# A Nanobody Against a Ubiquitin-like Protein from Galdieria

A lysine projects from a helix of the target into a cluster of aspartates on the nanobody. The target is a ubiquitin-like domain-containing protein from Galdieria, and the site extends from this helix to a neighbouring strand. All structures and binding changes described here are computed predictions, not measurements.

Target sequence: MEGLKTEPSTAMSSSLEPNEESKLQITVRDGEGGQMTFRVKKSTKMRKLMSNYCEKQGVAYGTYRFTLDGKRINENDTAETLQMEDGDCIDAFLYQQGGGSRAFGYKSE

Starting nanobody: QVQLVESGGGVVQAGGSLRLSCAASGSISNIKQHAWYRQAPGNVRRLVAAIDSDDDIENYEDSVRGRFTISRDNAENTVSLQMNSLKPEDTAIYYCNVAFTGRGSTRPENSWGQGTQVTVSS

Predicted complex (target, then binder):
Amino acid sequence: MEGLKTEPSTAMSSSLEPNEESKLQITVRDGEGGQMTFRVKKSTKMRKLMSNYCEKQGVAYGTYRFTLDGKRINENDTAETLQMEDGDCIDAFLYQQGGGSRAFGYKSE
Amino acid sequence: QVQLVESGGGVVQAGGSLRLSCAASGSISNIKQHAWYRQAPGNVRRLVAAIDSDDDIENYEDSVRGRFTISRDNAENTVSLQMNSLKPEDTAIYYCNVAFTGRGSTRPENSWGQGTQVTVSS
């Protein structure tokens, strides 16, 4: 990390600026060709993204497991704590036991 | 009940832009999400973009990523969809949607506008 790039040189007194937090673009892929794109504040809990995804898929929360680079994403993670960058992809998998119930929950088509 | 009125549709050349607006009236409490959906001839109505009431998360159909932007104006009680780099495939009736819970109810409800036609000619 470059020490003087963003903090001490230009944004020293940013407390009076609008409190708008920049959003990241995150794509969620389901491994079956489906994709859904989100723009989310860095501080937003991943529970909200995961819940949004499930709602739009027409299934109950908890139907999918989400991973970033193979590591499970937990409800209280944020894009900031996961050190995500703009354009990152999250993989969504149905709760599964090696080829079992891949269509768990209500499917919307 | 919330009543929704869309505007801003029309005919535009490919590569052009349009801005859709949706004005909401009536009782506006417990709103969870604002959204735009579209329906092309012979197809089901599909989500285009959504924004949560906290303005902290936006959700987009993959085909409009980077081209469309949903936004809210709480002071005007409106939601907008800025559509750039339009393609003939974007031709559809666009519907404004609000997801909410009624007063004293936990059952989710939806309110829909009447739709506005967007036609993108090649």

Residues are numbered sequentially along each chain, without an antibody numbering scheme. The helix lysine is target Lys48, and its partners are Asp52, Asp54 and Asp56 in the binder's CDR2 loop. Binder Ile57 rests against target Phe38, Val40 and Leu49, while the backbones of binder Asp56, Glu58 and Tyr60 pair with those of target Lys41, Arg39 and Thr37. Every mutation is made in the working design, the best nanobody so far.

## The charged contacts of CDR2

The first design, Glu58Asp, ranks far lower than the starting nanobody. Glu58 forms salt bridges with target Lys23 and Arg39 and packs against both, whereas the mutant cannot be placed reliably on the target. Aspartate keeps the charge but is one methylene shorter, which suggests that reach matters here.

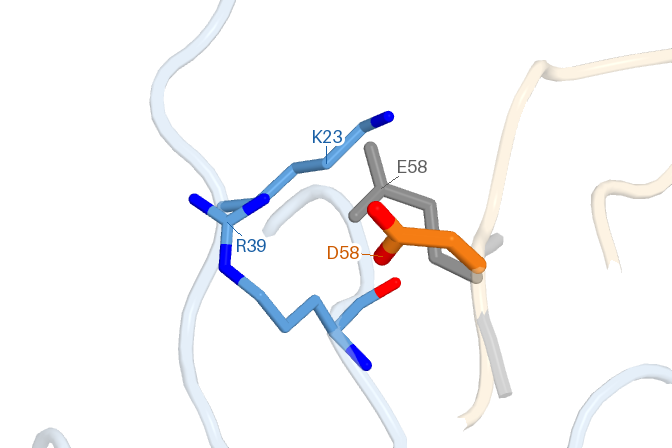
Glu58Asp is overlaid on the earlier pose, with the old side chain gray, the new one orange, and target Lys23 and Arg39 blue. These views use one predicted model apiece and draw its polar contacts as dashes; the discussion ignores those that don't recur across predictions.

Asp52Glu/Glu58Leu is expected to hurt greatly, and no dependable pose emerges. Leucine cannot form the salt bridges of Glu58, and lengthening Asp52 may disturb its bonds to target Lys48 and Asn52. The two effects cannot be separated.

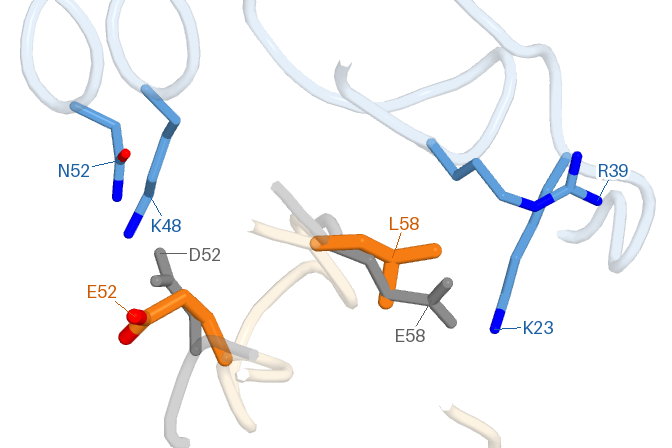
Asp52Glu/Glu58Leu is shown with target Lys23, Arg39, Lys48 and Asn52.

## Between strand and helix

With Asp52Ser/Asn59Asp, the nanobody ranks lower. Ser52 loses the bonds to target Lys48 and Asn52, and binder Asp54 also lets go of that lysine. Asp59 gains a salt bridge with target Lys56 but gives up packing on target Met36 and a hydrogen bond to the Thr37 backbone. The new charge pair apparently cannot cover these losses.

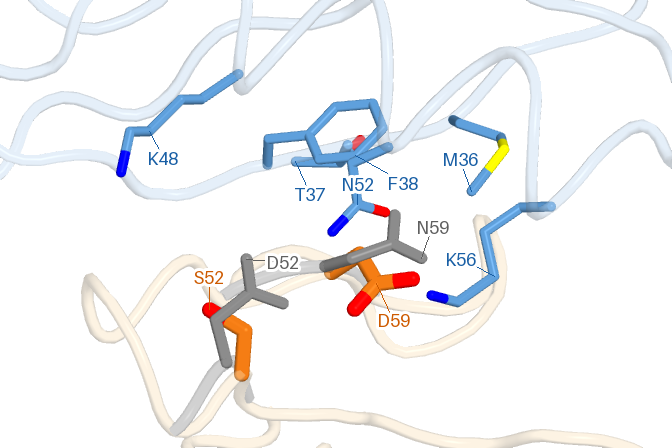
Asp52Ser/Asn59Asp appears beside target Met36, Phe38, Lys48, Asn52 and Lys56.

Asn59Phe is expected to help, and it gives a new working design. The ring keeps the contacts with target Met36 and Phe38 and also reaches Lys56. The hydrogen bond to target Thr37 disappears, as do those from binder Gln33 to the helix. Covering this largely nonpolar patch seems to be worth more than those polar bonds.

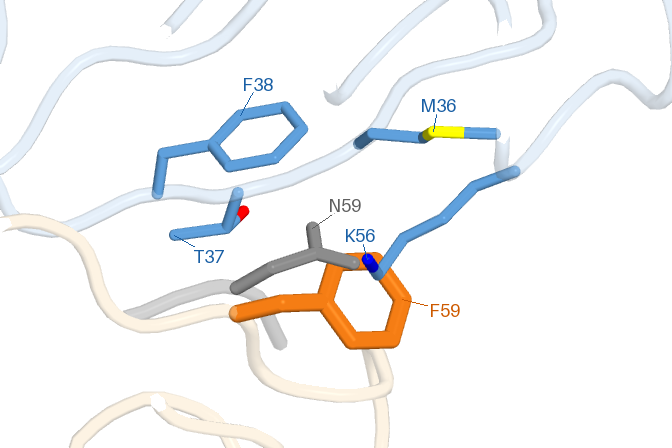
Asn59Phe is shown with target Met36, Thr37, Phe38 and Lys56.

## Target Lys23 and Arg39

Glu58His ranks far below the working design and yields no trustworthy pose. Histidine is mostly uncharged at neutral pH, so it is probably a poor substitute for a carboxylate shared by target Lys23 and Arg39.

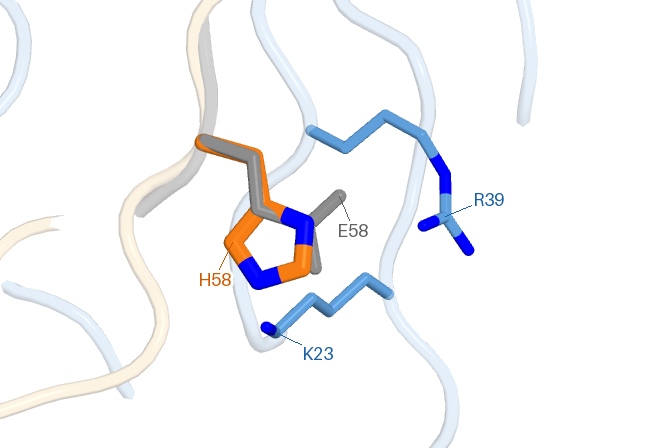
Glu58His is overlaid on the earlier pose beside target Lys23 and Arg39.

Glu58Tyr is likewise expected to hurt badly, and its placement is uncertain. Tyrosine can stack against arginine but cannot replace the salt bridges. Taken with the aspartate and histidine results, this implies that the position needs both the charge and the length of glutamate.

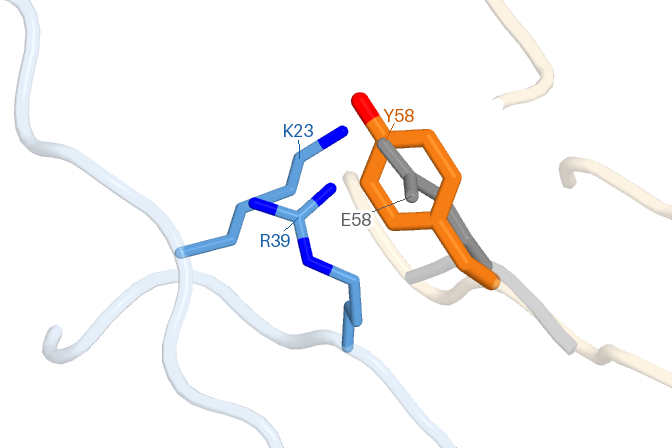
Glu58Tyr is overlaid on the earlier pose near target Lys23 and Arg39.

## Around target Phe38

The pair Asp56Asn/Ile57Asp ranks lower, and the nanobody adopts a different pose. Asn56 holds none of the former contacts with target Lys41, Thr44 and Lys48. Asp57 pairs with target Lys48 but abandons the packing on Phe38, Val40 and Leu49. Burying a carboxylate among such residues is costly and may drive the move, although neither mutation is tested alone.

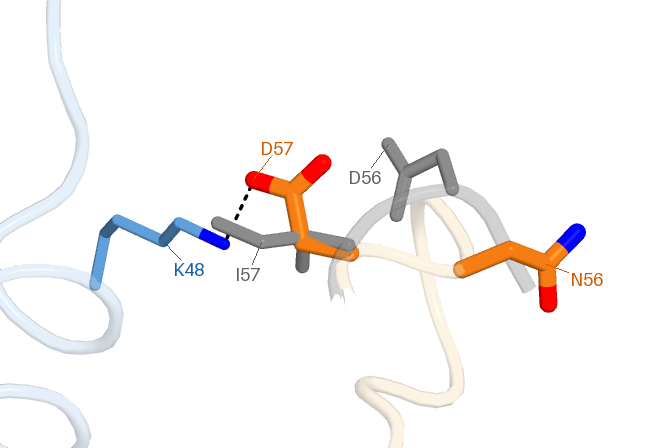
Asp56Asn/Ile57Asp is shown near target Lys48, with the old binder overlaid on the new pose.

Gln33Ser/Phe59Leu is expected to hurt. Gln33 only grazes the helix, and serine makes no lasting contact. Leu59 touches the same target residues as phenylalanine, while binder Asp52 loses its hydrogen bond to target Asn52. Leucine may cover the patch less fully than a ring, but either mutation could be responsible.

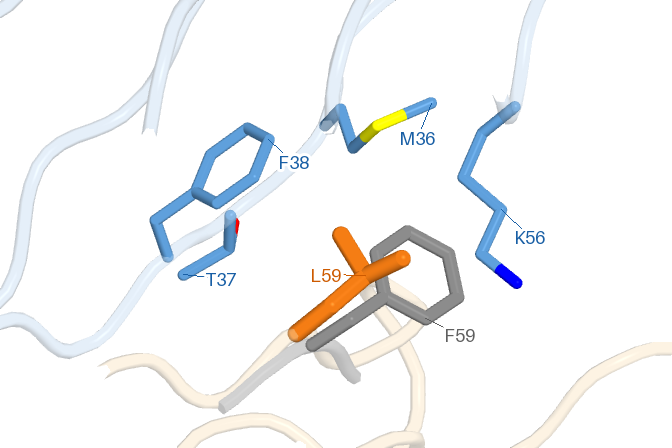
Phe59Leu is shown with target Met36, Thr37, Phe38 and Lys56.

## Around target Lys48

Asp54Gly leaves the ranking about level, and the working design keeps Asp54. Glycine gives up a salt bridge with target Lys48, which appears dispensable, perhaps because binder Asp52 and Asp56 already engage the same lysine.

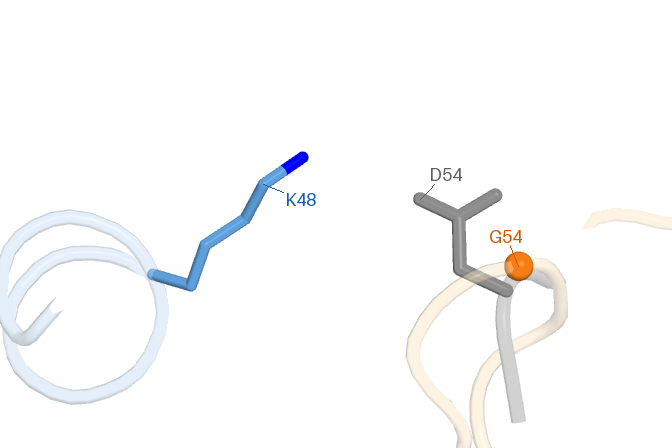
Asp54Gly appears beside target Lys48.

Asp56Ser/Gly102Arg ranks higher, and both mutations are carried forward. Ser56 preserves the backbone pairing with target Lys41, packs against Thr44, and replaces the salt bridge to Lys48 with a hydrogen bond. Arg102, in the binder's CDR3, makes no persistent contact with the target. The contacts do not clearly explain the gain or show which mutation supplies it.

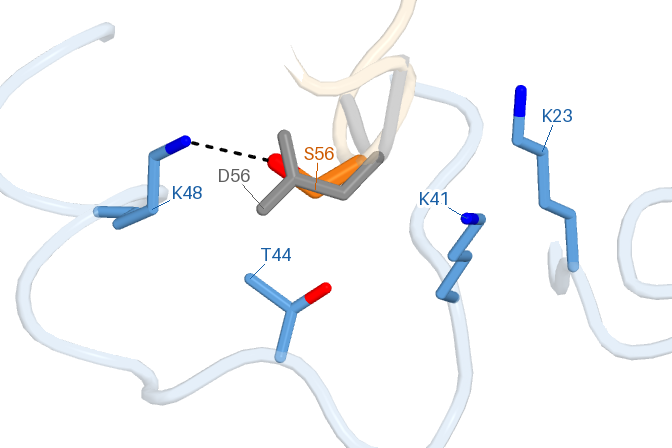
Asp56Ser is shown with target Lys23, Lys41, Thr44 and Lys48.

Asp52Tyr/Ile57Met is expected to hurt severely. Tyr52 still hydrogen-bonds to target Asn52 but lies against Lys48 without a salt bridge. Met57 keeps most of isoleucine's neighbours, losing target Thr44. The missing charge or a poorer fit of the flexible methionine could account for the drop, since touching similar residues does not ensure an equally good fit.

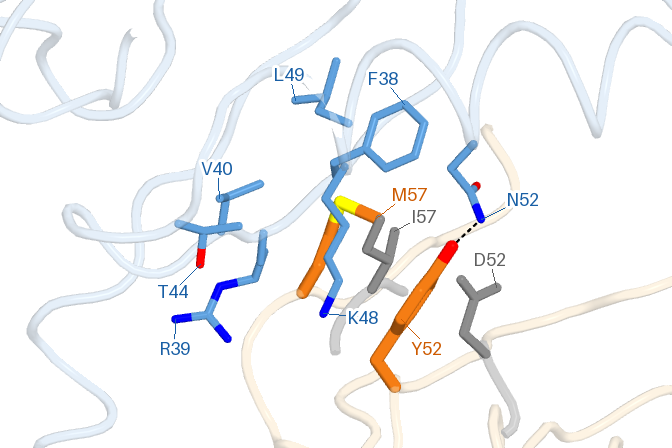
Asp52Tyr/Ile57Met appears among target Phe38, Val40, Thr44, Lys48, Leu49 and Asn52.

## The Met36 patch and the binder's loops

Lys32Gln/Phe59Asn ranks far lower. Binder position 32 has no stable contact with either side chain. Asn59 retains target Phe38 but loses Met36 and Lys56, and binder Ile57 slips off target Asn52. Removal of the ring is the likelier cause.

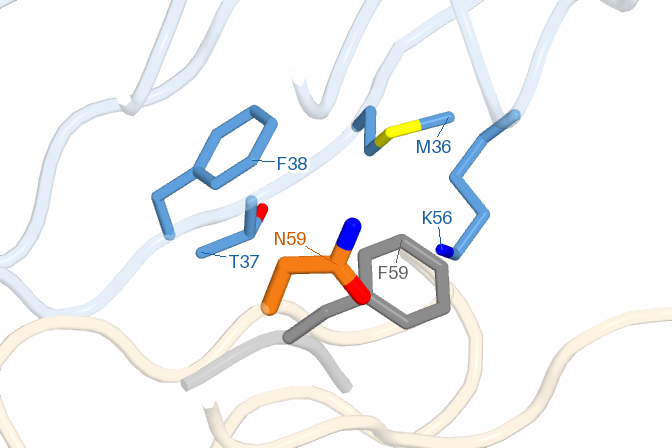
Phe59Asn is shown with target Met36, Thr37, Phe38 and Lys56.

Restoring two original residues with Phe59Asn/Arg102Gly is also expected to hurt greatly. Asn59 again touches only target Phe38, and Gly102 has no lasting partner. Binder Ser56 gains a backbone hydrogen bond to target Thr44, but binder Ile57 loses that threonine and binder Asp52 loses its bond to target Asn52. Any effect of Arg102 remains entangled with that of the ring.

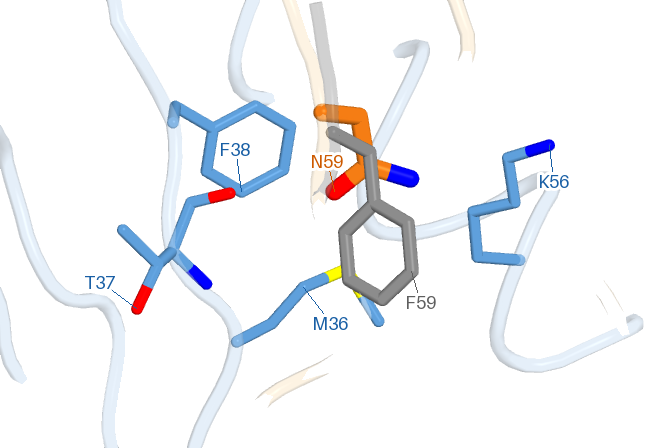
Target Met36, Thr37, Phe38 and Lys56 are drawn around Phe59Asn.

The design Ser56Asp/Phe59Asn ranks far lower too. Here Asn59 recovers its original contacts with target Met36, Thr37 and Phe38. Asp56 makes a backbone hydrogen bond to target Lys23 instead of Lys41, and binder Asp52 and Asp55 lose their salt bridges. The acidic loop seems to shift when these mutations are combined.

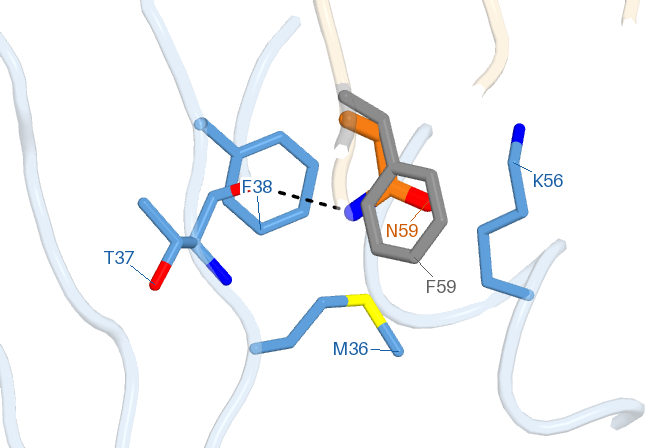
Phe59Asn appears beside target Met36, Thr37, Phe38 and Lys56.

Asp52Arg/Phe59Asp is expected to hurt heavily, leaving no reliable pose. Arginine brings a positive charge to where aspartate paired with target Lys48, and Asp59 replaces a ring on the nonpolar patch with a carboxylate. Both are plausible penalties.

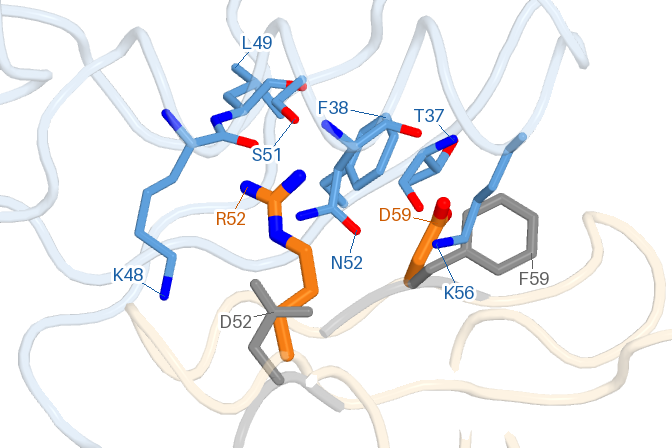
Asp52Arg/Phe59Asp is overlaid on the earlier pose near target Phe38, Lys48, Asn52 and Lys56.

Ser53Gly makes essentially no difference to the ranking and is not adopted. Neither residue holds on to the target, which fits a neutral result. Binder Gln33 regains a hydrogen bond to target Lys56 without evident benefit.

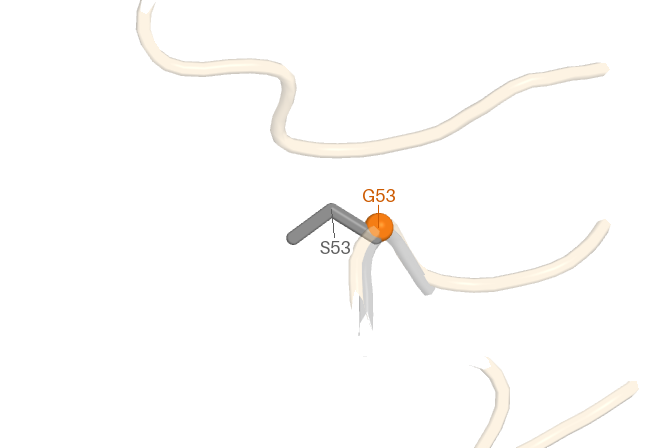
Ser53Gly is shown with no target residue close enough to draw.

With Ser29Asp/Phe59Asn, the nanobody ranks far lower. Position 29 makes no steady contact before or after. Asn59 bonds to the backbone of target Thr37 but lacks the ring's contact with Lys56. Binder Asp55 also loses its salt bridge, and Ile57 some of its packing. Phe59Asn fares poorly with each of its different partners, which points to the missing ring as the common cause.

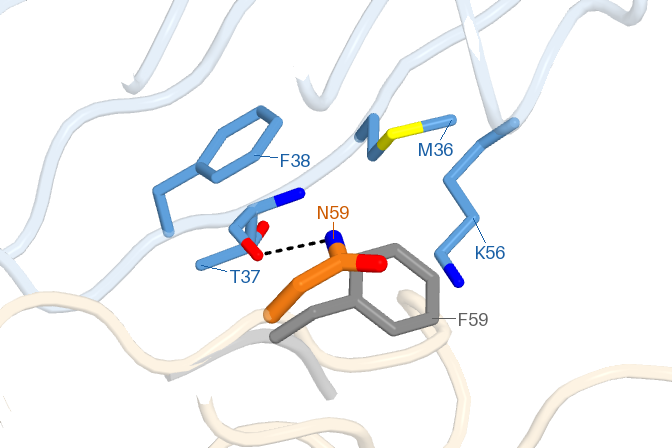
Phe59Asn is drawn with target Met36, Thr37, Phe38 and Lys56.

## The helix face

Asp52Tyr/Ser56Tyr is expected to hurt greatly, and the complex has no convincing pose. Small residues that bond to target Lys48 give way to large rings, which removes a negative charge and probably crowds the loop against the helix.

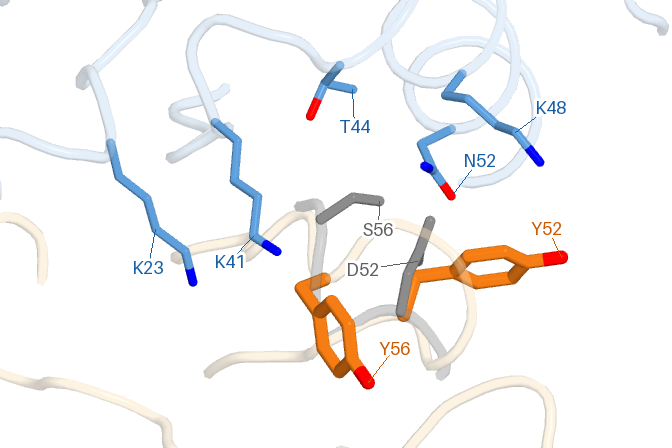
Asp52Tyr/Ser56Tyr appears with target Lys23, Lys41, Thr44, Lys48 and Asn52.

Gln33Glu/Ser56Asp ranks higher and becomes the working design. Glu33 turns a glancing contact into a salt bridge with target Lys56. Asp56 keeps the backbone pairing with target Lys41 and forms salt bridges with both Lys41 and Lys48. Binder Asp55 adds a backbone hydrogen bond to target Lys41, while binder Asp52 loses its bond to target Asn52. Better charge matching is a reasonable explanation, but neither mutation is isolated, and serine at position 56 was itself part of an earlier gain.

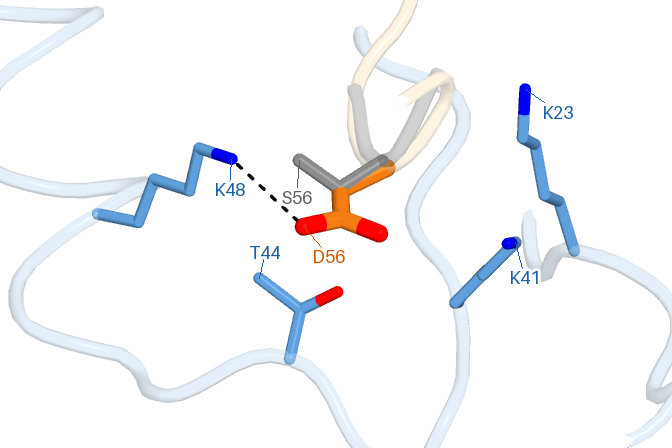
Ser56Asp is shown with target Lys23, Lys41, Thr44 and Lys48.

## The whole interface

This working design is the best overall. It ranks far higher than the start, and its interface is predicted with confidence. Because position 56 has returned to aspartate, the net change is Gln33Glu/Asn59Phe/Gly102Arg.

Final nanobody: QVQLVESGGGVVQAGGSLRLSCAASGSISNIKEHAWYRQAPGNVRRLVAAIDSDDDIEFYEDSVRGRFTISRDNAENTVSLQMNSLKPEDTAIYYCNVAFTRRGSTRPENSWGQGTQVTVSS

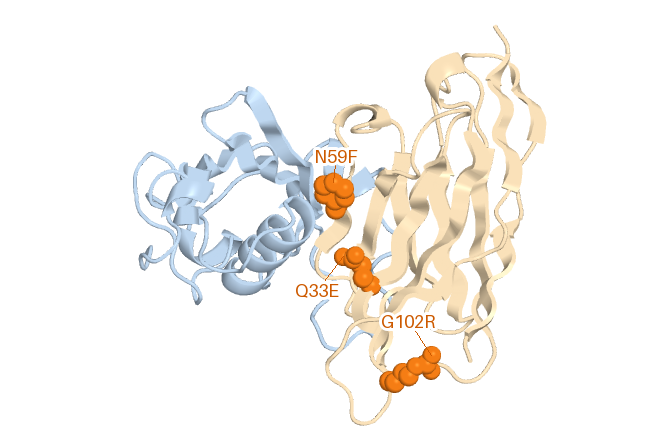
The final complex shows the target in pale blue, the binder in pale orange, and the side chains that differ from the start as orange spheres.

The predictions favor a binder that pairs its backbone with the target strand and surrounds a hydrophobic centre with acidic residues. In the centre, binder Ile57 sits against target Phe38, Val40 and Leu49, and binder Phe59 covers target Met36, Phe38 and Lys56. That aromatic ring is the only gain traced to a single mutation.

Around this centre, they favor glutamate at binder position 58 to reach target Lys23 and Arg39, and aspartate at 52 to meet target Lys48, although position 52 is only ever changed alongside another. Binder position 56 suits a small polar residue, aspartate or serine, and Glu33 offers a partner for target Lys56. Binder positions 53 and 54 each tolerate glycine, while the role of Arg102 remains unresolved.

The changes to avoid, by these predictions, are shortening or neutralizing Glu58, removing the ring at 59, putting charge into the hydrophobic centre, and bringing bulky or positive side chains up to target Lys48.